The target was a bacterial DUF4258 domain-containing protein, possibly represented here by a single domain. Its binding site combined an N-terminal strand, neighbouring helices and exposed loops.

Target sequence: MNFRISQHALDEIQRRAIPFNLLKSVLEKPQQIIPEKNGRHAYQSQVDFGSGKFFLLRAIVADDNDPAVVVTVYRTRKIKKYWKTL

Starting nanobody (VHH) sequence: EVQLVESGGGLVQAGGSLRLSCAASGFDLKYSWDGWYRQAPGKQRVVVASILTYGYPEYANSVKGRFTISRDNAKNTVYLQMNSLKPEDTAVYYCARTDIDRRGFYESWGQGTQVTVSS

Modelled complex:
């Protein structure tokens, strides 16, 4: 699936210092895809930003069209809040 | 297409230093992520250091305090200063760049430069 990046997402990626290679990997090989509001999905993975501590990197994607659009991106330590377990 | 050229590799004794350079040419995008990877014989390629266009260096735990990544935006060149080298640092070192804009991601790789650290 090809992805386009909204201007808001570009601003957030830079503001939050998100490594582009990690974001690319989450979009291409997400560990989980979670339904979100307005028909969007969270593409998400647990990642190490280089500190030895894991965060959840989440990309909110409008993927009802091709190319899909990355609407926003953020990281969080609140893994239990967002992580789907079986 | 962005082209990446590594230089500065070679043979060095343990405890020594090397400075790797990665010069980028071609069309520049506003935002880039630049990374140094290494691949030891029989091992997977792993990231050791990375930097965004305007800073924010990150390091693998195995190289923290010994390696420093830096970027010269005017020369479009990324450096890896490697100090206190150990035999375990022996690998082919690759630079990689991921550029991003509204149209997506653009990934480029260098050809690699050999670093050999003798005991």

Residues were numbered sequentially along each chain, not by an antibody convention. All structures were computer-generated, and effects on binding were predicted from them rather than measured.

In the starting model, binder Y31 and W33 (CDR1), L52 (CDR2), and T98 and I100 (CDR3) surrounded target F20. Binder R102 made a backbone-to-backbone hydrogen bond with I5 of the target strand, while binder Y56 and E58 met the target loops at A17 and F49.

Trial 1. If the binder took on S32A/L52Q/G104N/F105A, its engagement with the target was expected to be severely impaired. No reliable pose emerged. Binder F105 had covered target I5, L23, K24 and L27, and binder L52 had met target A17 and F20. Removing this hydrophobic surface was a plausible cause, although no substitution was isolated.

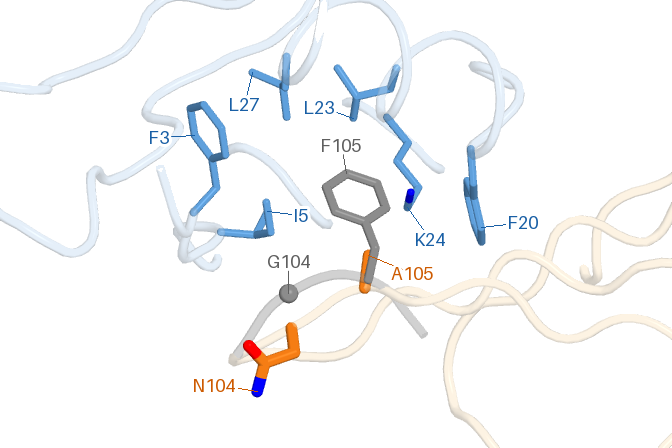
F105A and G104N, overlaid on the earlier pose near target I5, L23, K24 and L27, with old side chains gray, new ones orange and target residues blue. The close-ups each come from a single predicted structure, whose polar contacts are dashed; a bond that most other predictions lack is treated as absent in the text.

Trial 2. In our computational screen, L52W/R102Q/R103E/F105W was predicted to strengthen binding. Binder W52 lay against target I13, I18 and F20 and hydrogen-bonded to the I18 backbone. Binder Q102 kept the strand pairing and added a hydrogen bond to target Q7, while binder E103 formed a salt bridge with target R4, which arginine could not do. Binder W105 spanned target F3, F20, K24, L27 and E28, and binder Y31 gained hydrogen bonds to target Q7 and D11. Broader rings and complementary charge may both have helped. All four substitutions were carried forward.

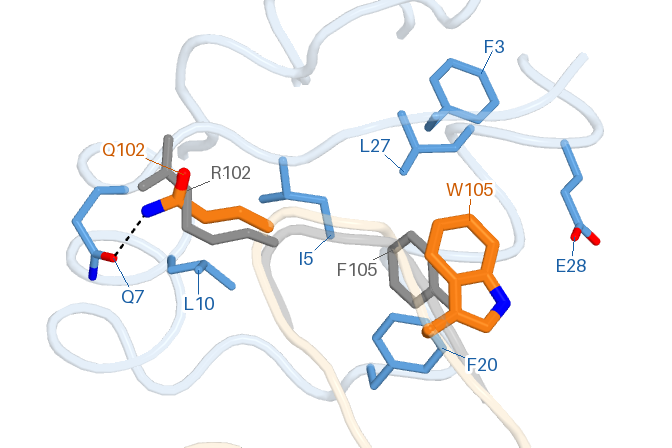
F105W and R102Q with target F3, I5, Q7, F20 and L27.

Trial 3. Between W52R/Y54E/I100L/E107R and the best design so far, the predicted advantage lay heavily with the latter. The variant could not be placed confidently. Charges replaced binder W52, beside hydrophobic target I13, I18 and F20, and binder Y54, beside target Q14. E107R also reversed the charge of a salt-bridge partner of target K24. Any of these mismatches could have contributed.

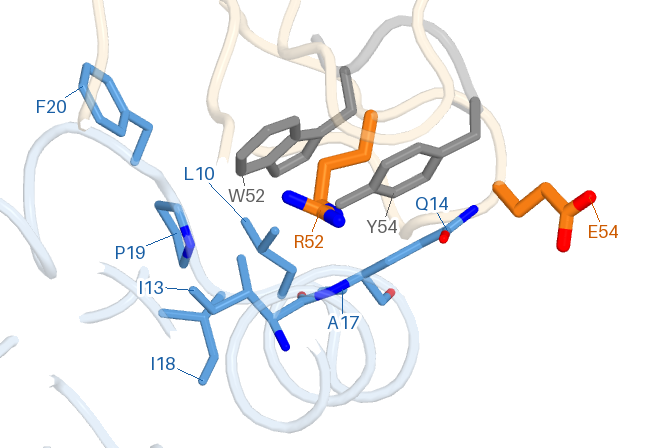
W52R and Y54E with target I13, Q14, I18 and F20.

Trial 4. With Y56G/E58D/T98F/Q102G, engagement was expected to be greatly impaired. No dependable complex was obtained. The glycines removed side chains that had contacted target A17, I5 and Q7, and may have loosened both binder loops, but their effects could not be separated from the others.

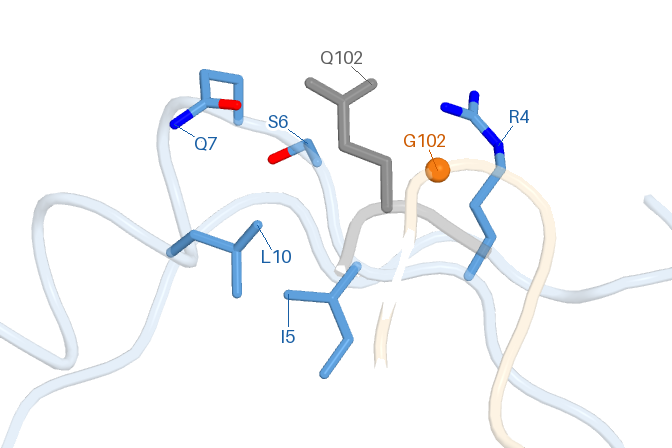
Q102G with target R4, I5, S6 and Q7.

Trial 5. The screen predicted that D101T would weaken binding sharply. Both side chains only grazed target I5 and L10, and binder I100 even gained contact with L10. The contacts did not explain the loss.

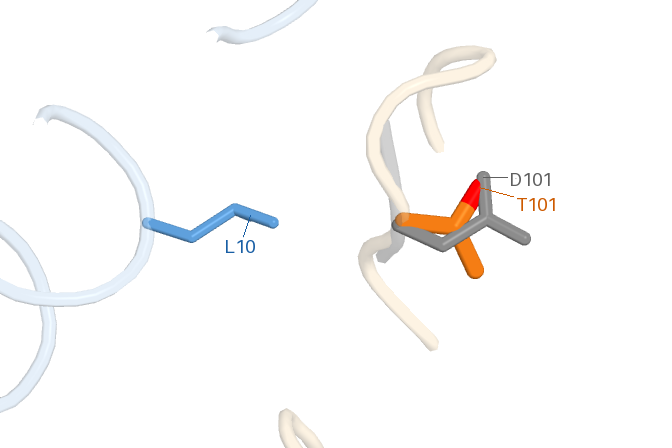
D101T beside target L10.

Trial 6. Y54N against the best design so far was a predicted tie. Asparagine still rested on target Q14 but lost the hydrogen bond to its backbone. New packing by binder W33 on target P19, and by binder W52 on target Q14 and A17, may have compensated. The substitution was not kept.

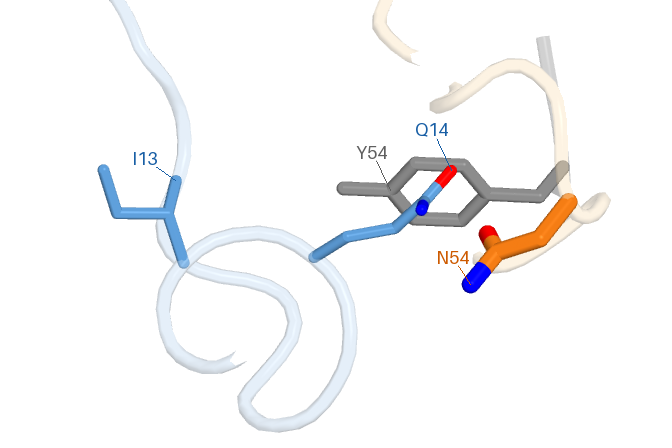
Y54N with target I13 and Q14.

Trial 7. If the binder acquired W33F/Y54N, its engagement was expected to suffer. Binder F33 touched target P19 and F20 but lost tryptophan's contact with target N21. Because Y54N alone had been about neutral, the smaller ring at position 33 was the likelier cause.

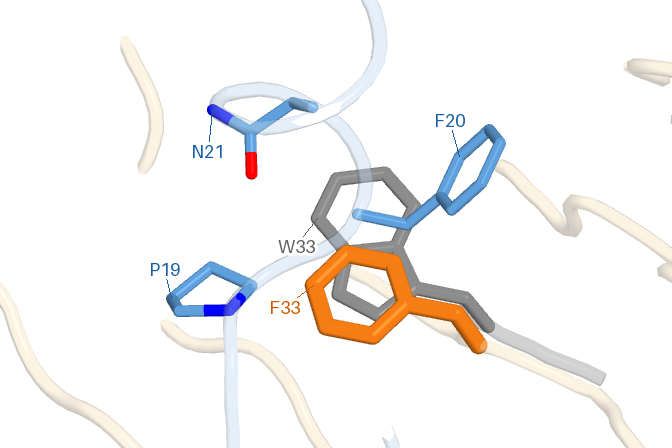
W33F with target P19, F20 and N21.

Trial 8. Our calculations predicted weaker binding for Y31F/Y54R/Y56F/D101I. Lacking a hydroxyl, binder F31 made no hydrogen bonds to target Q7 and D11. Binder R54 no longer packed against target Q14, binder F56 only brushed target A17, and binder Q102 lost its bonds to target I5 and Q7. Erosion of this polar network probably mattered, though no single substitution could be blamed.

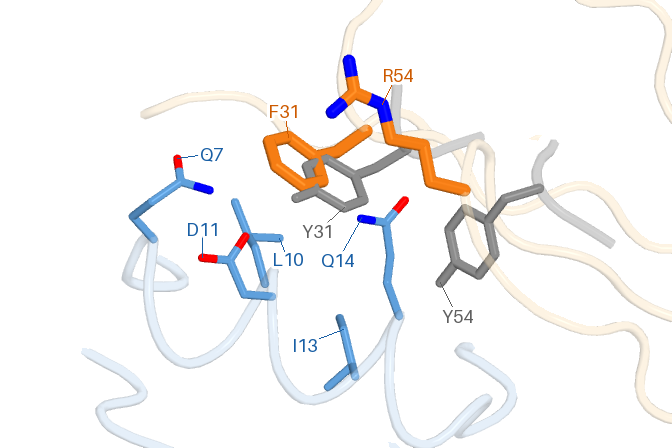
Y31F and Y54R with target Q7, L10, D11 and Q14.

Trial 9. Comparing E58N with the best design so far gave the predicted advantage to the variant. Asparagine retained contact with target P19 and added a hydrogen bond to the backbone of target F49, although binder W105 lost contact with target K24. A short, neutral amide apparently suited these loops better than a carboxylate. E58N was carried forward.

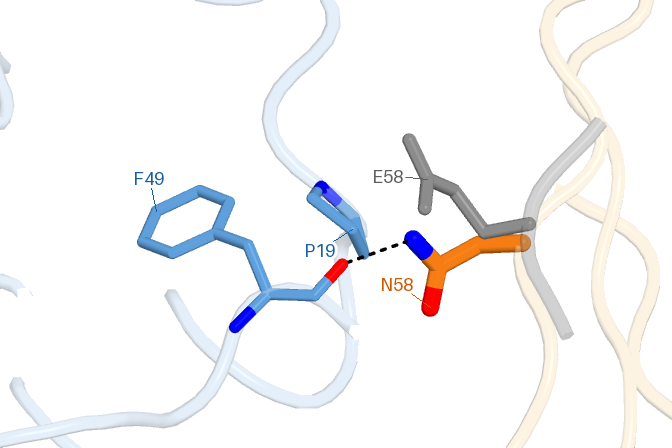
E58N with target P19 and F49.

Trial 10. With Y56H/Y59F/T98I/D101S, engagement was expected to be preserved. Binder H56 still met target A17, binder I98 still met target F20, and binder F59 and S101 remained peripheral. Serine's apparent tolerance here argued against a strict need for aspartate at position 101. None of the four was kept.

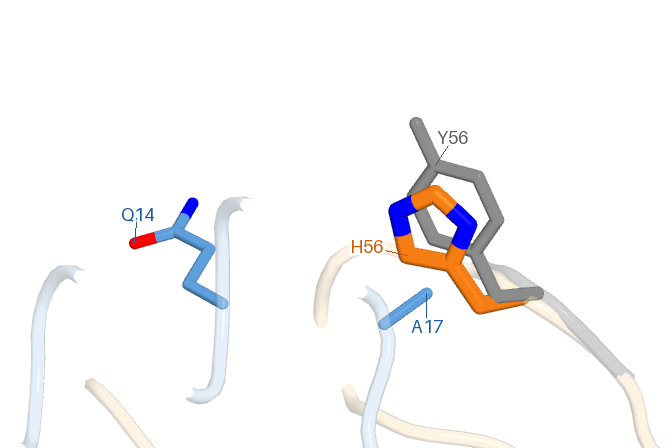
Y56H with target Q14 and A17.

Trial 11. In the screen, W33Y/Y54N was predicted to weaken binding greatly. Binder Y33 contacted target P19 and F20 and exchanged packing on target N21 for a hydrogen bond, while binder N58 lost its bond to the target F49 backbone. As with phenylalanine, a single ring seemed a poor replacement for the broad indole, even with a polar group added.

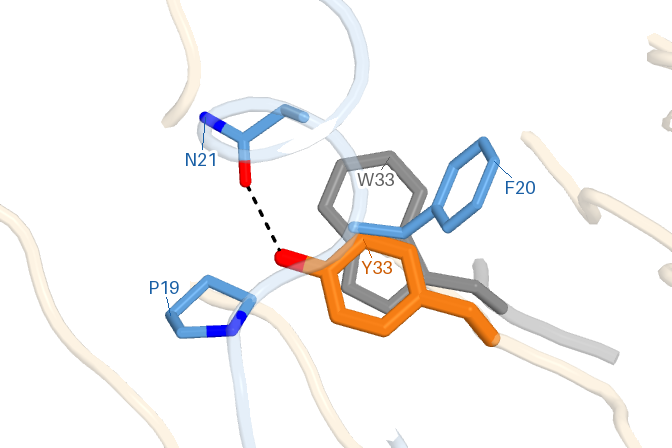
W33Y with target P19, F20 and N21.

Trial 12. N58R/Y59F and the best design so far were roughly level in predicted binding. Binder R58 traded the hydrogen bond to target F49 for bonds to the backbones of target R16 and A17, and lay along target A17, P19 and F49. Its proximity to positively charged target R75, and the lost bond between binder K64 and target G50, may have offset these gains. The pair was not retained.

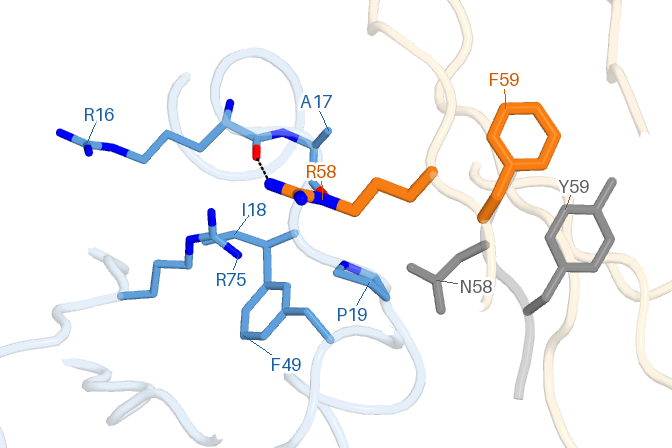
N58R and Y59F with target R16, A17, P19, F49 and R75.

Trial 13. If the binder took on W33M/W52V/Y54H/Q102N, engagement was expected to fall steeply. Modelling gave no trustworthy pose. Two binder tryptophans flanking target F20 were removed, and the side chain bonded to target Q7 was shortened. Lost aromatic packing was a reasonable, unproven explanation.

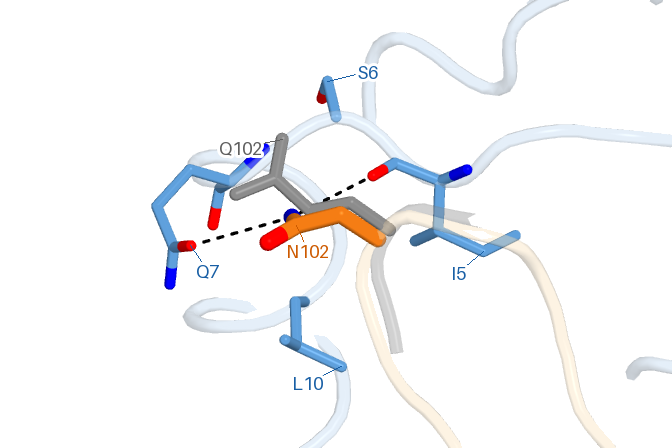
Q102N with target I5, S6, Q7 and L10.

Trial 14. The calculations predicted that N58F would weaken binding. The ring contacted target P19, F49 and G50, but the hydrogen bond to the F49 backbone disappeared, as did that from binder K64 to target G50. Alongside the asparagine and arginine results, this suggested that bonding to loop backbone was worth more here than extra nonpolar contact.

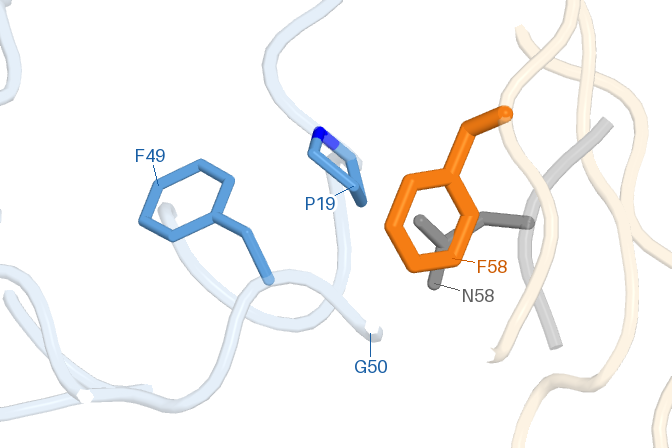
N58F with target P19, F49 and G50.

Trial 15. Set against the best design so far, S50R was at a large predicted disadvantage. Binder S50 had only skimmed target P19, and the variant had no reliable placement. A long, charged side chain probably could not be accommodated where the small serine had sat.

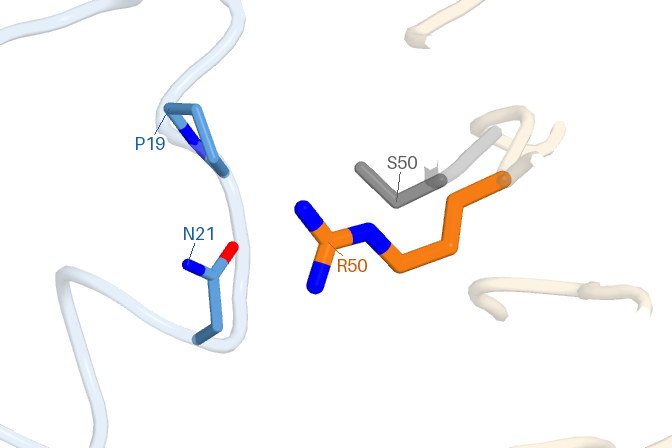
S50R with target P19 and N21.

Trial 16. With Y56L/Q102D/G104R/W105V, engagement was expected to be much poorer. The bound arrangement was uncertain. Valine was unlikely to cover target F3, I5, F20 and L27 as binder W105 had, and new charges at binder positions 102 and 104 may have disturbed the strand pairing. Individual contributions remained unresolved.

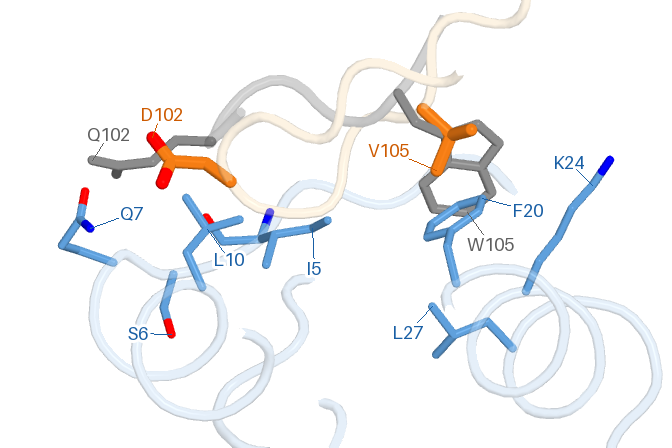
W105V and Q102D, overlaid on the earlier pose near target I5, Q7, F20 and L27.

Trial 17. In our screen, T98Y/I100L was predicted to strengthen binding. Binder Y98 kept contact with target F20 and reached target K24, while binder L100 added target I5 to its contacts with L10 and F20. Binder W33 regained target P19, although binder E107 lost its salt bridge with target K24. Fuller packing around F20 plausibly outweighed that loss, but neither substitution was tested alone. Both were kept.

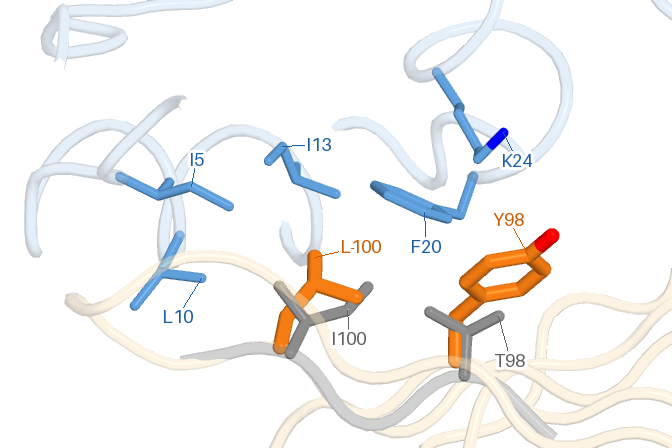
I100L and T98Y with target I5, L10, F20 and K24.

The best design overall carried L52W/E58N/T98Y/I100L/R102Q/R103E/F105W. Its interface was modelled with confidence, and its predicted binding was far better than that of the starting nanobody.

Final sequence: EVQLVESGGGLVQAGGSLRLSCAASGFDLKYSWDGWYRQAPGKQRVVVASIWTYGYPNYANSVKGRFTISRDNAKNTVYLQMNSLKPEDTAVYYCARYDLDQEGWYESWGQGTQVTVSS

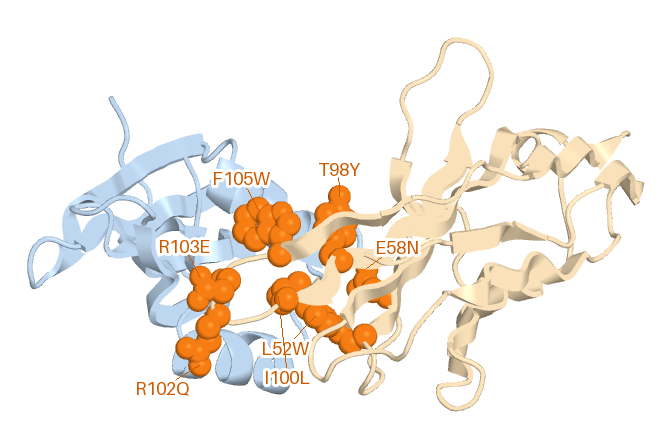
The whole final complex, with the target pale blue, the binder pale orange and side chains that differ from the start as orange spheres.

The predictions favored large aromatic and aliphatic side chains around target F20 and its hydrophobic neighbours: tryptophan at binder positions 33, 52 and 105, tyrosine at 98 and leucine at 100. Around this core they favored matched polar partners: the binder Y31 hydroxyl for target Q7 and D11, binder Q102 for target Q7 and the I5 backbone, acidic binder E103 for target R4, and a small amide at binder position 58 for the target F49 backbone. Most of these preferences were inferred from grouped substitutions, with position 58 the most directly supported.

In the binder, the predictions disfavored smaller rings at 33, phenylalanine at 58, arginine at 50 and, for unclear reasons, threonine at 101. They also disfavored combinations that shrank the hydrophobic core or placed charge within it. Binder positions 54, 56 and 59 tolerated some replacements, without an evident gain in predicted binding.